The target is the replicative helicase inhibitor G39P N-terminal domain-containing protein from Dyella.

Target sequence: MPATRLEIELLLNNLDNAMPRLLNDNQGIEFWVEFLQRADAIKEQVTLDHYEWVSTRIDEIPMKYGMVPPSCWMSV

Starting minibinder: MKKEAWKKFIERRFRSIYRLIKRIERYAEERGDDDLVEIVREMRETLEKFYEEVMENIDKVDPAVVFFGLKIFYMAALKVAREIKKR

Structure prediction before any mutation:
Amino acid sequence: MPATRLEIELLLNNLDNAMPRLLNDNQGIEFWVEFLQRADAIKEQVTLDHYEWVSTRIDEIPMKYGMVPPSCWMSV
Amino acid sequence: MKKEAWKKFIERRFRSIYRLIKRIERYAEERGDDDLVEIVREMRETLEKFYEEVMENIDKVDPAVVFFGLKIFYMAALKVAREIKKR
Repeated sequence: MPATRLEIELLLNNLDNAMPRLLNDNQGIEFWVEFLQRADAIKEQVTLDHYEWVSTRIDEIPMKYGMVPPSCWMSV
Repeated sequence: MKKEAWKKFIERRFRSIYRLIKRIERYAEERGDDDLVEIVREMRETLEKFYEEVMENIDKVDPAVVFFGLKIFYMAALKVAREIKKR
């Protein structure tokens, strides 16, 4: 069953809360591998109606911590 | 850039886009829009060939070319998803 809007917000909050540990434990490209593994798990639960806004929210999370990927990575 | 981490990153990006395209394909099938189903199937098959080419040449590929190609697939997939909503 696809996640509800509320469940999605909880998943996004959990990802944000994991950021300090992800950043502490992983460097460079390895951070992005670990981050994207978790991001993809969230996207798996999202209907197409929510996919674009959830993707935007996910992309914004690393920016809050000063992690800005090359622009070619941002769209996925 | 570590070769193993780089390979895992590429595989993750392909998997994400591949799953998105497969979801759009199933959505088009459920709506009975045969023209869109064919378009999305061709997109998926093209992505599969791109993945095979990249992985067979993983030591030689330019990361920027791979990511640019994946961005094109992503933008195309979202455009199709929007078209399905209109129909």

All structures and binding effects here come from computation, not measurement.

## Positions 19 and 82

How does R19N+R82Y affect the bound state? It is predicted to destabilise it. Neither this variant nor the starting design settles into a reliable position on the target, so contacts cannot say why. The start remains the best design so far.

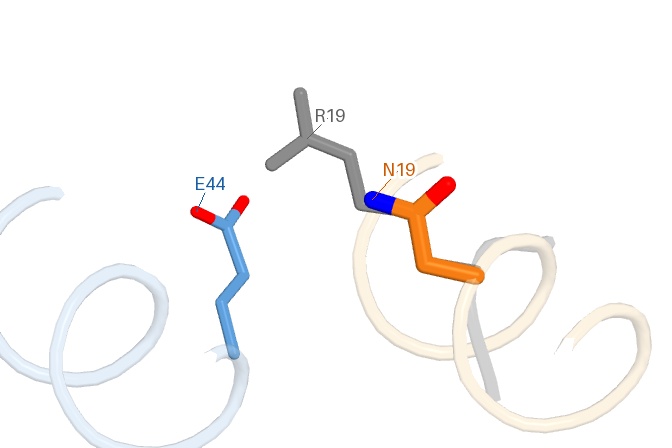
R19N is shown with target E44, with the old side chain gray, the new one orange and target residues blue. Dashes in these pictures mark polar contacts in a single prediction; the discussion ignores those that don't recur across predictions.

## Positions 23 and 67

Does R23Q+F67V reduce affinity for the target? Yes, predicted affinity falls. The binder's placement is still too uncertain to explain the loss, and both substitutions are dropped.

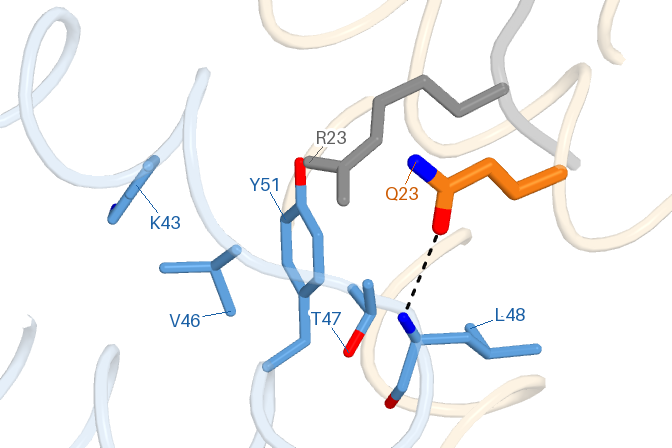
R23Q is shown with target K43, V46 and L48.

## Positions 64 and 71

Is binding enhanced by A64K+K71N? Yes, greatly, in the prediction, and a well-defined complex appears. On the binder's third helix, N71 hydrogen-bonds to the backbone of target P70 and W73 and rests against target S71, while K64 makes no lasting contact. Asparagine's short amide suits exposed backbone, so N71 is the likelier cause, though the substitutions are not tested apart. Both are kept.

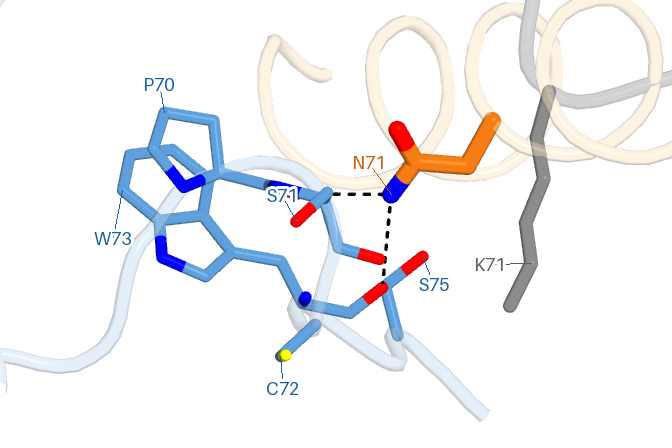
K71N is shown with target P70, S71 and W73.

## Position 12

What does R12K do to the bound state? The modelled complex is destabilised. On the binder's first helix, R12 lies against target Q37, whereas lysine meets target V33 instead, and the binder's N71 loses both backbone hydrogen bonds. The charge is the same, which suggests that arginine's reach or shape matters. R12 stays.

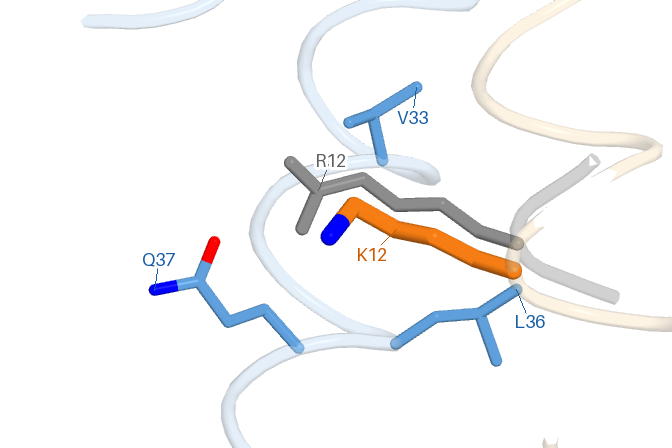
R12K is shown with target V33, L36 and Q37.

## Positions 9 and 19

Does F9R+R19F lower affinity? Yes, the predicted drop is large, and the binder no longer docks reliably. Its F9 had nestled among target I29, W32, V33, L36, P70 and W73, while its R19 only grazed target E44. Putting a charge into that hydrophobic patch is the probable culprit, although R19F may contribute. The pair is discarded.

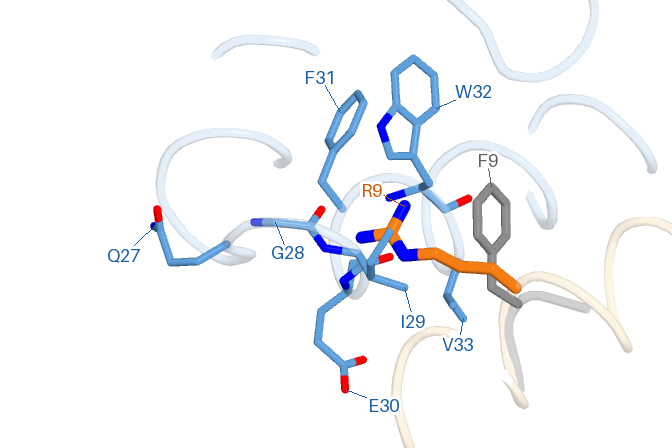
F9R is shown with target I29, W32 and V33, with the variant laid onto the earlier design's pose.

## Positions 8 and 23

Does K8N+R23K enhance binding? No, predicted binding is diminished. The binder's K8 leans on target V33, a contact asparagine loses. Its R23 hydrogen-bonds to the backbone of target K43 and V46 and touches target L48, but lysine retains only the V46 bond. Arginine's branched tip may bridge backbone groups better. New contacts with target D40 apparently fail to compensate, and neither substitution is kept.

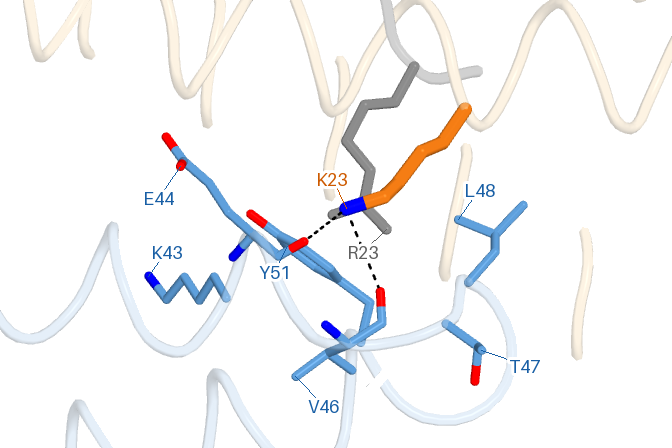
R23K is shown with target K43, V46 and L48.

## Positions 1 and 68

How would you describe the impact of M1R+F68Y on the bound state? It is essentially unaltered in the prediction. Binder residue 1 stays clear of the target, and either ring at 68 sits against target M74, so the added hydroxyl seems to offer little. The best design so far is unchanged.

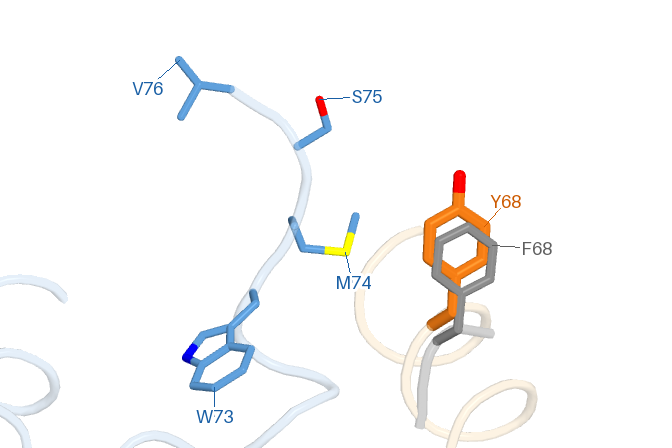
F68Y is shown with target W73, M74 and S75.

## Positions 9 and 67

Does F9M+F67L reduce affinity? Yes, computed affinity declines. The binder's M9 stays in the hydrophobic patch but misses target V33 and P70, while L67 touches target W73 as F67 did. The binder's N71 also loses its bond to target P70. Flat aromatic rings may fill this surface better than flexible chains, so far as a paired change can show. Both phenylalanines stay.

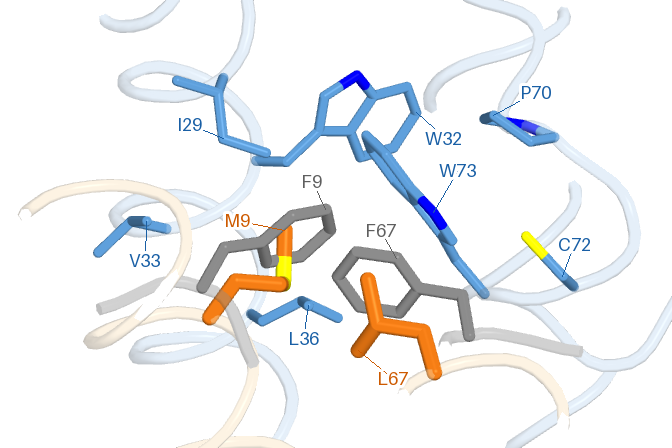
F9M and F67L are shown with target I29, W32, V33, L36, P70 and W73.

## Positions 71 and 84

Is binding enhanced by N71R+I84H? No, it is predicted to be much weaker, with no dependable binding position. The binder's I84 only brushed target L48, whereas its N71 held the backbone of target P70 and W73. Arginine, like the original lysine, is plausibly too long for that close fit, though H84 could share the blame. Neither is adopted.

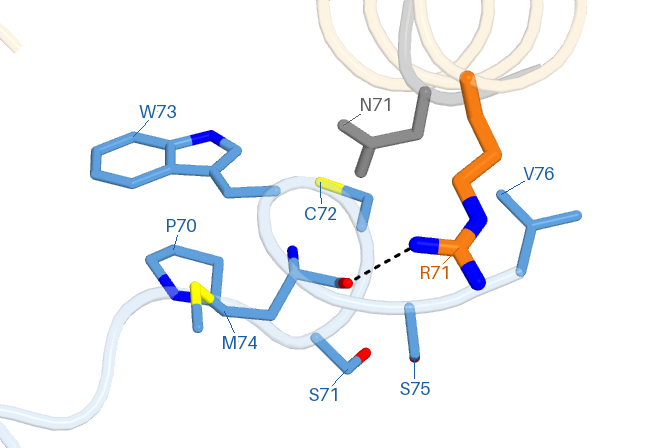
N71R is shown with target P70, S71 and W73.

## Positions 15 and 85

How does R15N+K85V affect the bound state? It is predicted to stabilise it. Near the end of the binder's third helix, K85 touches target D49, and valine adds a contact with hydrophobic target L48. Binder residue 15 has no persistent partner either way, but binder R19 gains a salt bridge to target D40. Either gain could explain the result, and both substitutions carry forward.

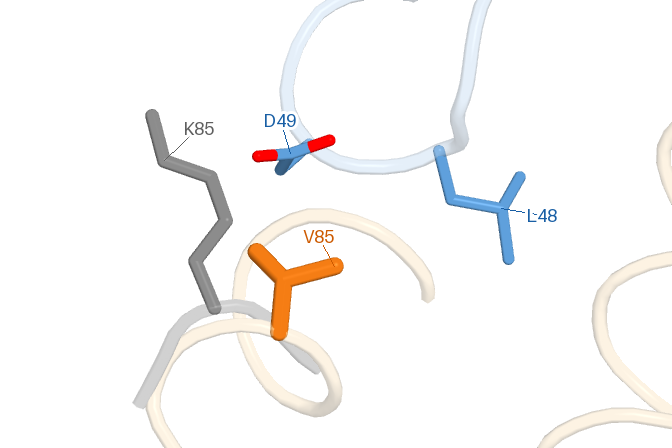
K85V is shown with target L48 and D49.

## Positions 23 and 74

Does R23Q+Y74D weaken affinity? Yes, sharply, according to the model. The binder's Q23 loses arginine's bonds to the backbone of target K43 and V46 and only skims target L48. Its D74 trades tyrosine's contact with target S71 for a salt bridge to target K43. The binder shifts, and its A5 and F9 leave target I29. One new charge pair seems a poor exchange for these contacts, and the variant is set aside.

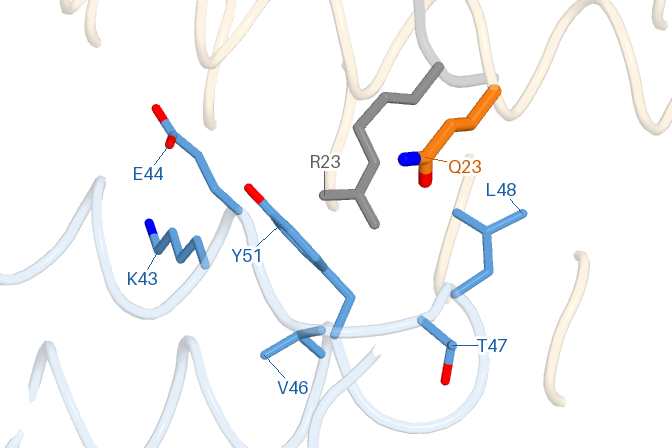
R23Q is shown with target K43, V46 and L48.

## Positions 5 and 68

Does A5L+F68E enhance binding? Yes, predicted binding improves. The binder's larger L5 keeps alanine's contact with target I29 and reaches target E30. Its E68 still lies along target M74, as phenylalanine did, and adds hydrogen bonds to the backbone and side chain of target S75. A carboxylate can accept bonds that a phenyl ring cannot, although either substitution may drive the gain. Both are retained.

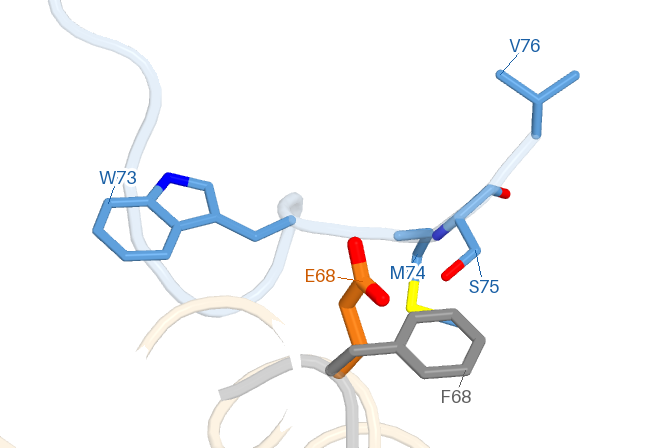
F68E is shown with target M74 and S75.

## Positions 20 and 84

What is the impact of L20I+I84V on the bound state? The prediction is strong destabilisation. The binder's I20 meets target Y51 just as leucine did, and V84 gives up only a faint touch on target L48. Elsewhere, binder R13, F67 and E68 each lose a contact, but the local changes do not explain so large a decline. The pair is dropped.

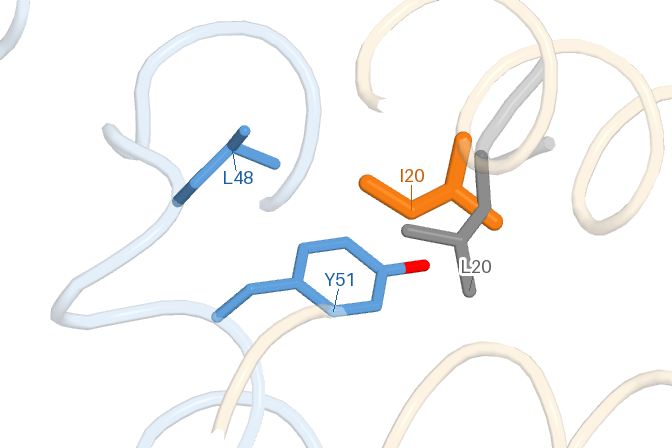
L20I is shown with target L48 and Y51.

## Position 82

Does R82E reduce affinity? Yes, modelled affinity goes down. On the binder's third helix, R82 forms a salt bridge with target E52, and glutamate puts a negative charge beside it instead. Attraction presumably turns to repulsion, so R82 stays.

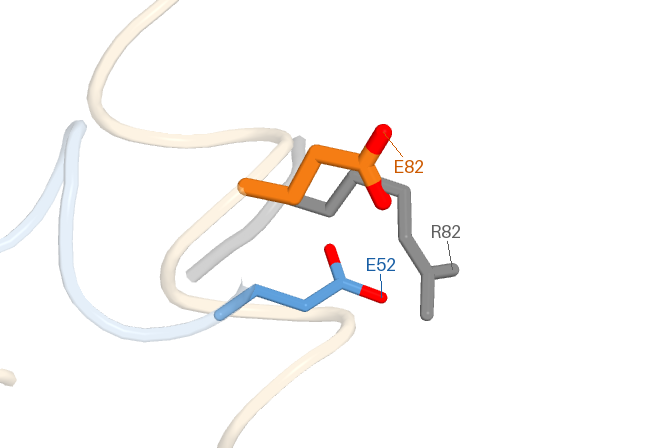
R82E is shown with target E52.

## Positions 9 and 16

Is binding enhanced by F9Y+S16D? No, computed binding is greatly diminished. The binder's Y9 loses target V33 and W73. Its S16 had hydrogen-bonded to target D40, whereas D16 brings a like charge close to that residue, despite gaining a salt bridge to target K43 and a hydrogen bond to target Y51. Charge repulsion and a hydroxyl in the hydrophobic patch could both be costly. Neither substitution is kept.

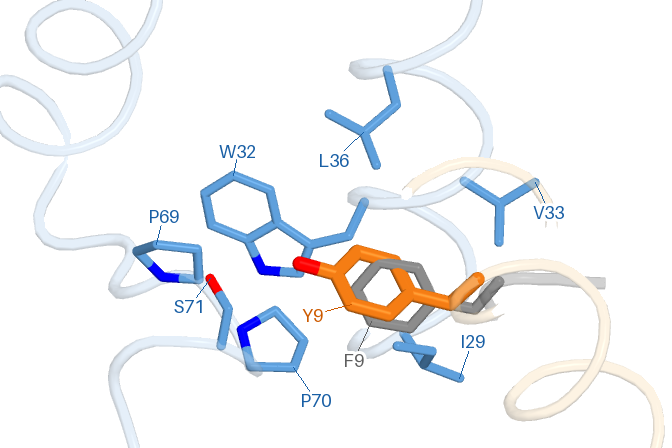
F9Y is shown with target I29, W32, V33, L36 and P70.

## Position 81

How does A81L affect the bound state? The modelled complex is stabilised. Alanine on the binder's third helix makes no sustained contact, while leucine reaches target L48 and Y51. Binder I24 and V85 lose touch with target L48, but covering this hydrophobic surface from position 81 appears to outweigh that. L81 is kept.

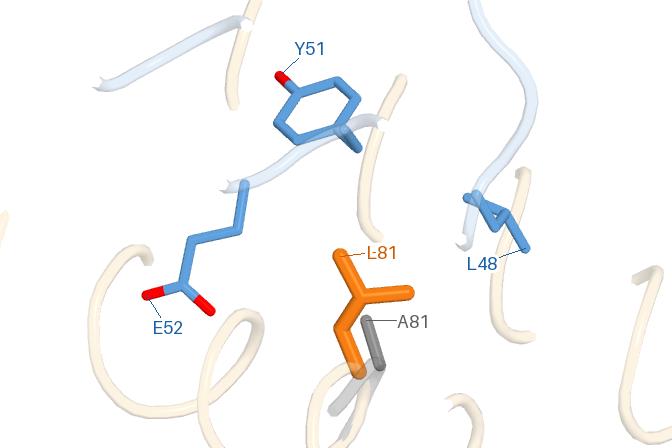
A81L is shown with target L48, Y51 and E52.

## What the target asks of a binder

The best design overall combines A5L+R15N+A64K+F68E+K71N+A81L+K85V and is predicted to bind far better than the start.

Final sequence: MKKELWKKFIERRFNSIYRLIKRIERYAEERGDDDLVEIVREMRETLEKFYEEVMENIDKVDPKVVFEGLNIFYMAALKVLREIVKR

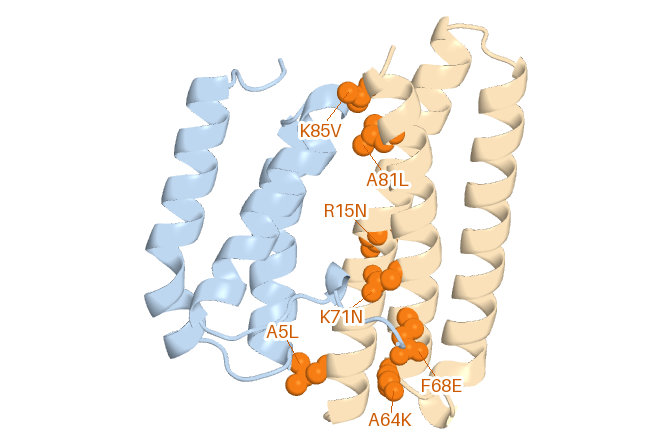
The whole final complex is shown with the target pale blue, the binder pale orange and side chains that differ from the start as orange spheres.

The predictions favor hydrophobic side chains at two sites. Binder F9 fills the patch around target I29, W32, L36, P70 and W73, flanked by binder L5 and F67. Binder L20 and L81 cover target Y51, with L81 also reaching target L48.

They also favor polar groups of the right reach: binder N71 for the backbone of target P70 and W73, E68 for target S75, R23 for the backbone of target K43 and V46, and R12 for target Q37. Acidic target residues suit neutral or positive partners, with binder S16 and R19 at target D40 and binder R82 at target E52.

The predictions argue against replacing binder F9, placing long basic residues at 71 or acids at 16 or 82, and assuming that similar residues such as lysine and arginine are interchangeable. Of these preferences, only those at binder positions 12, 81 and 82 rest on single substitutions, so the rest are more tentative.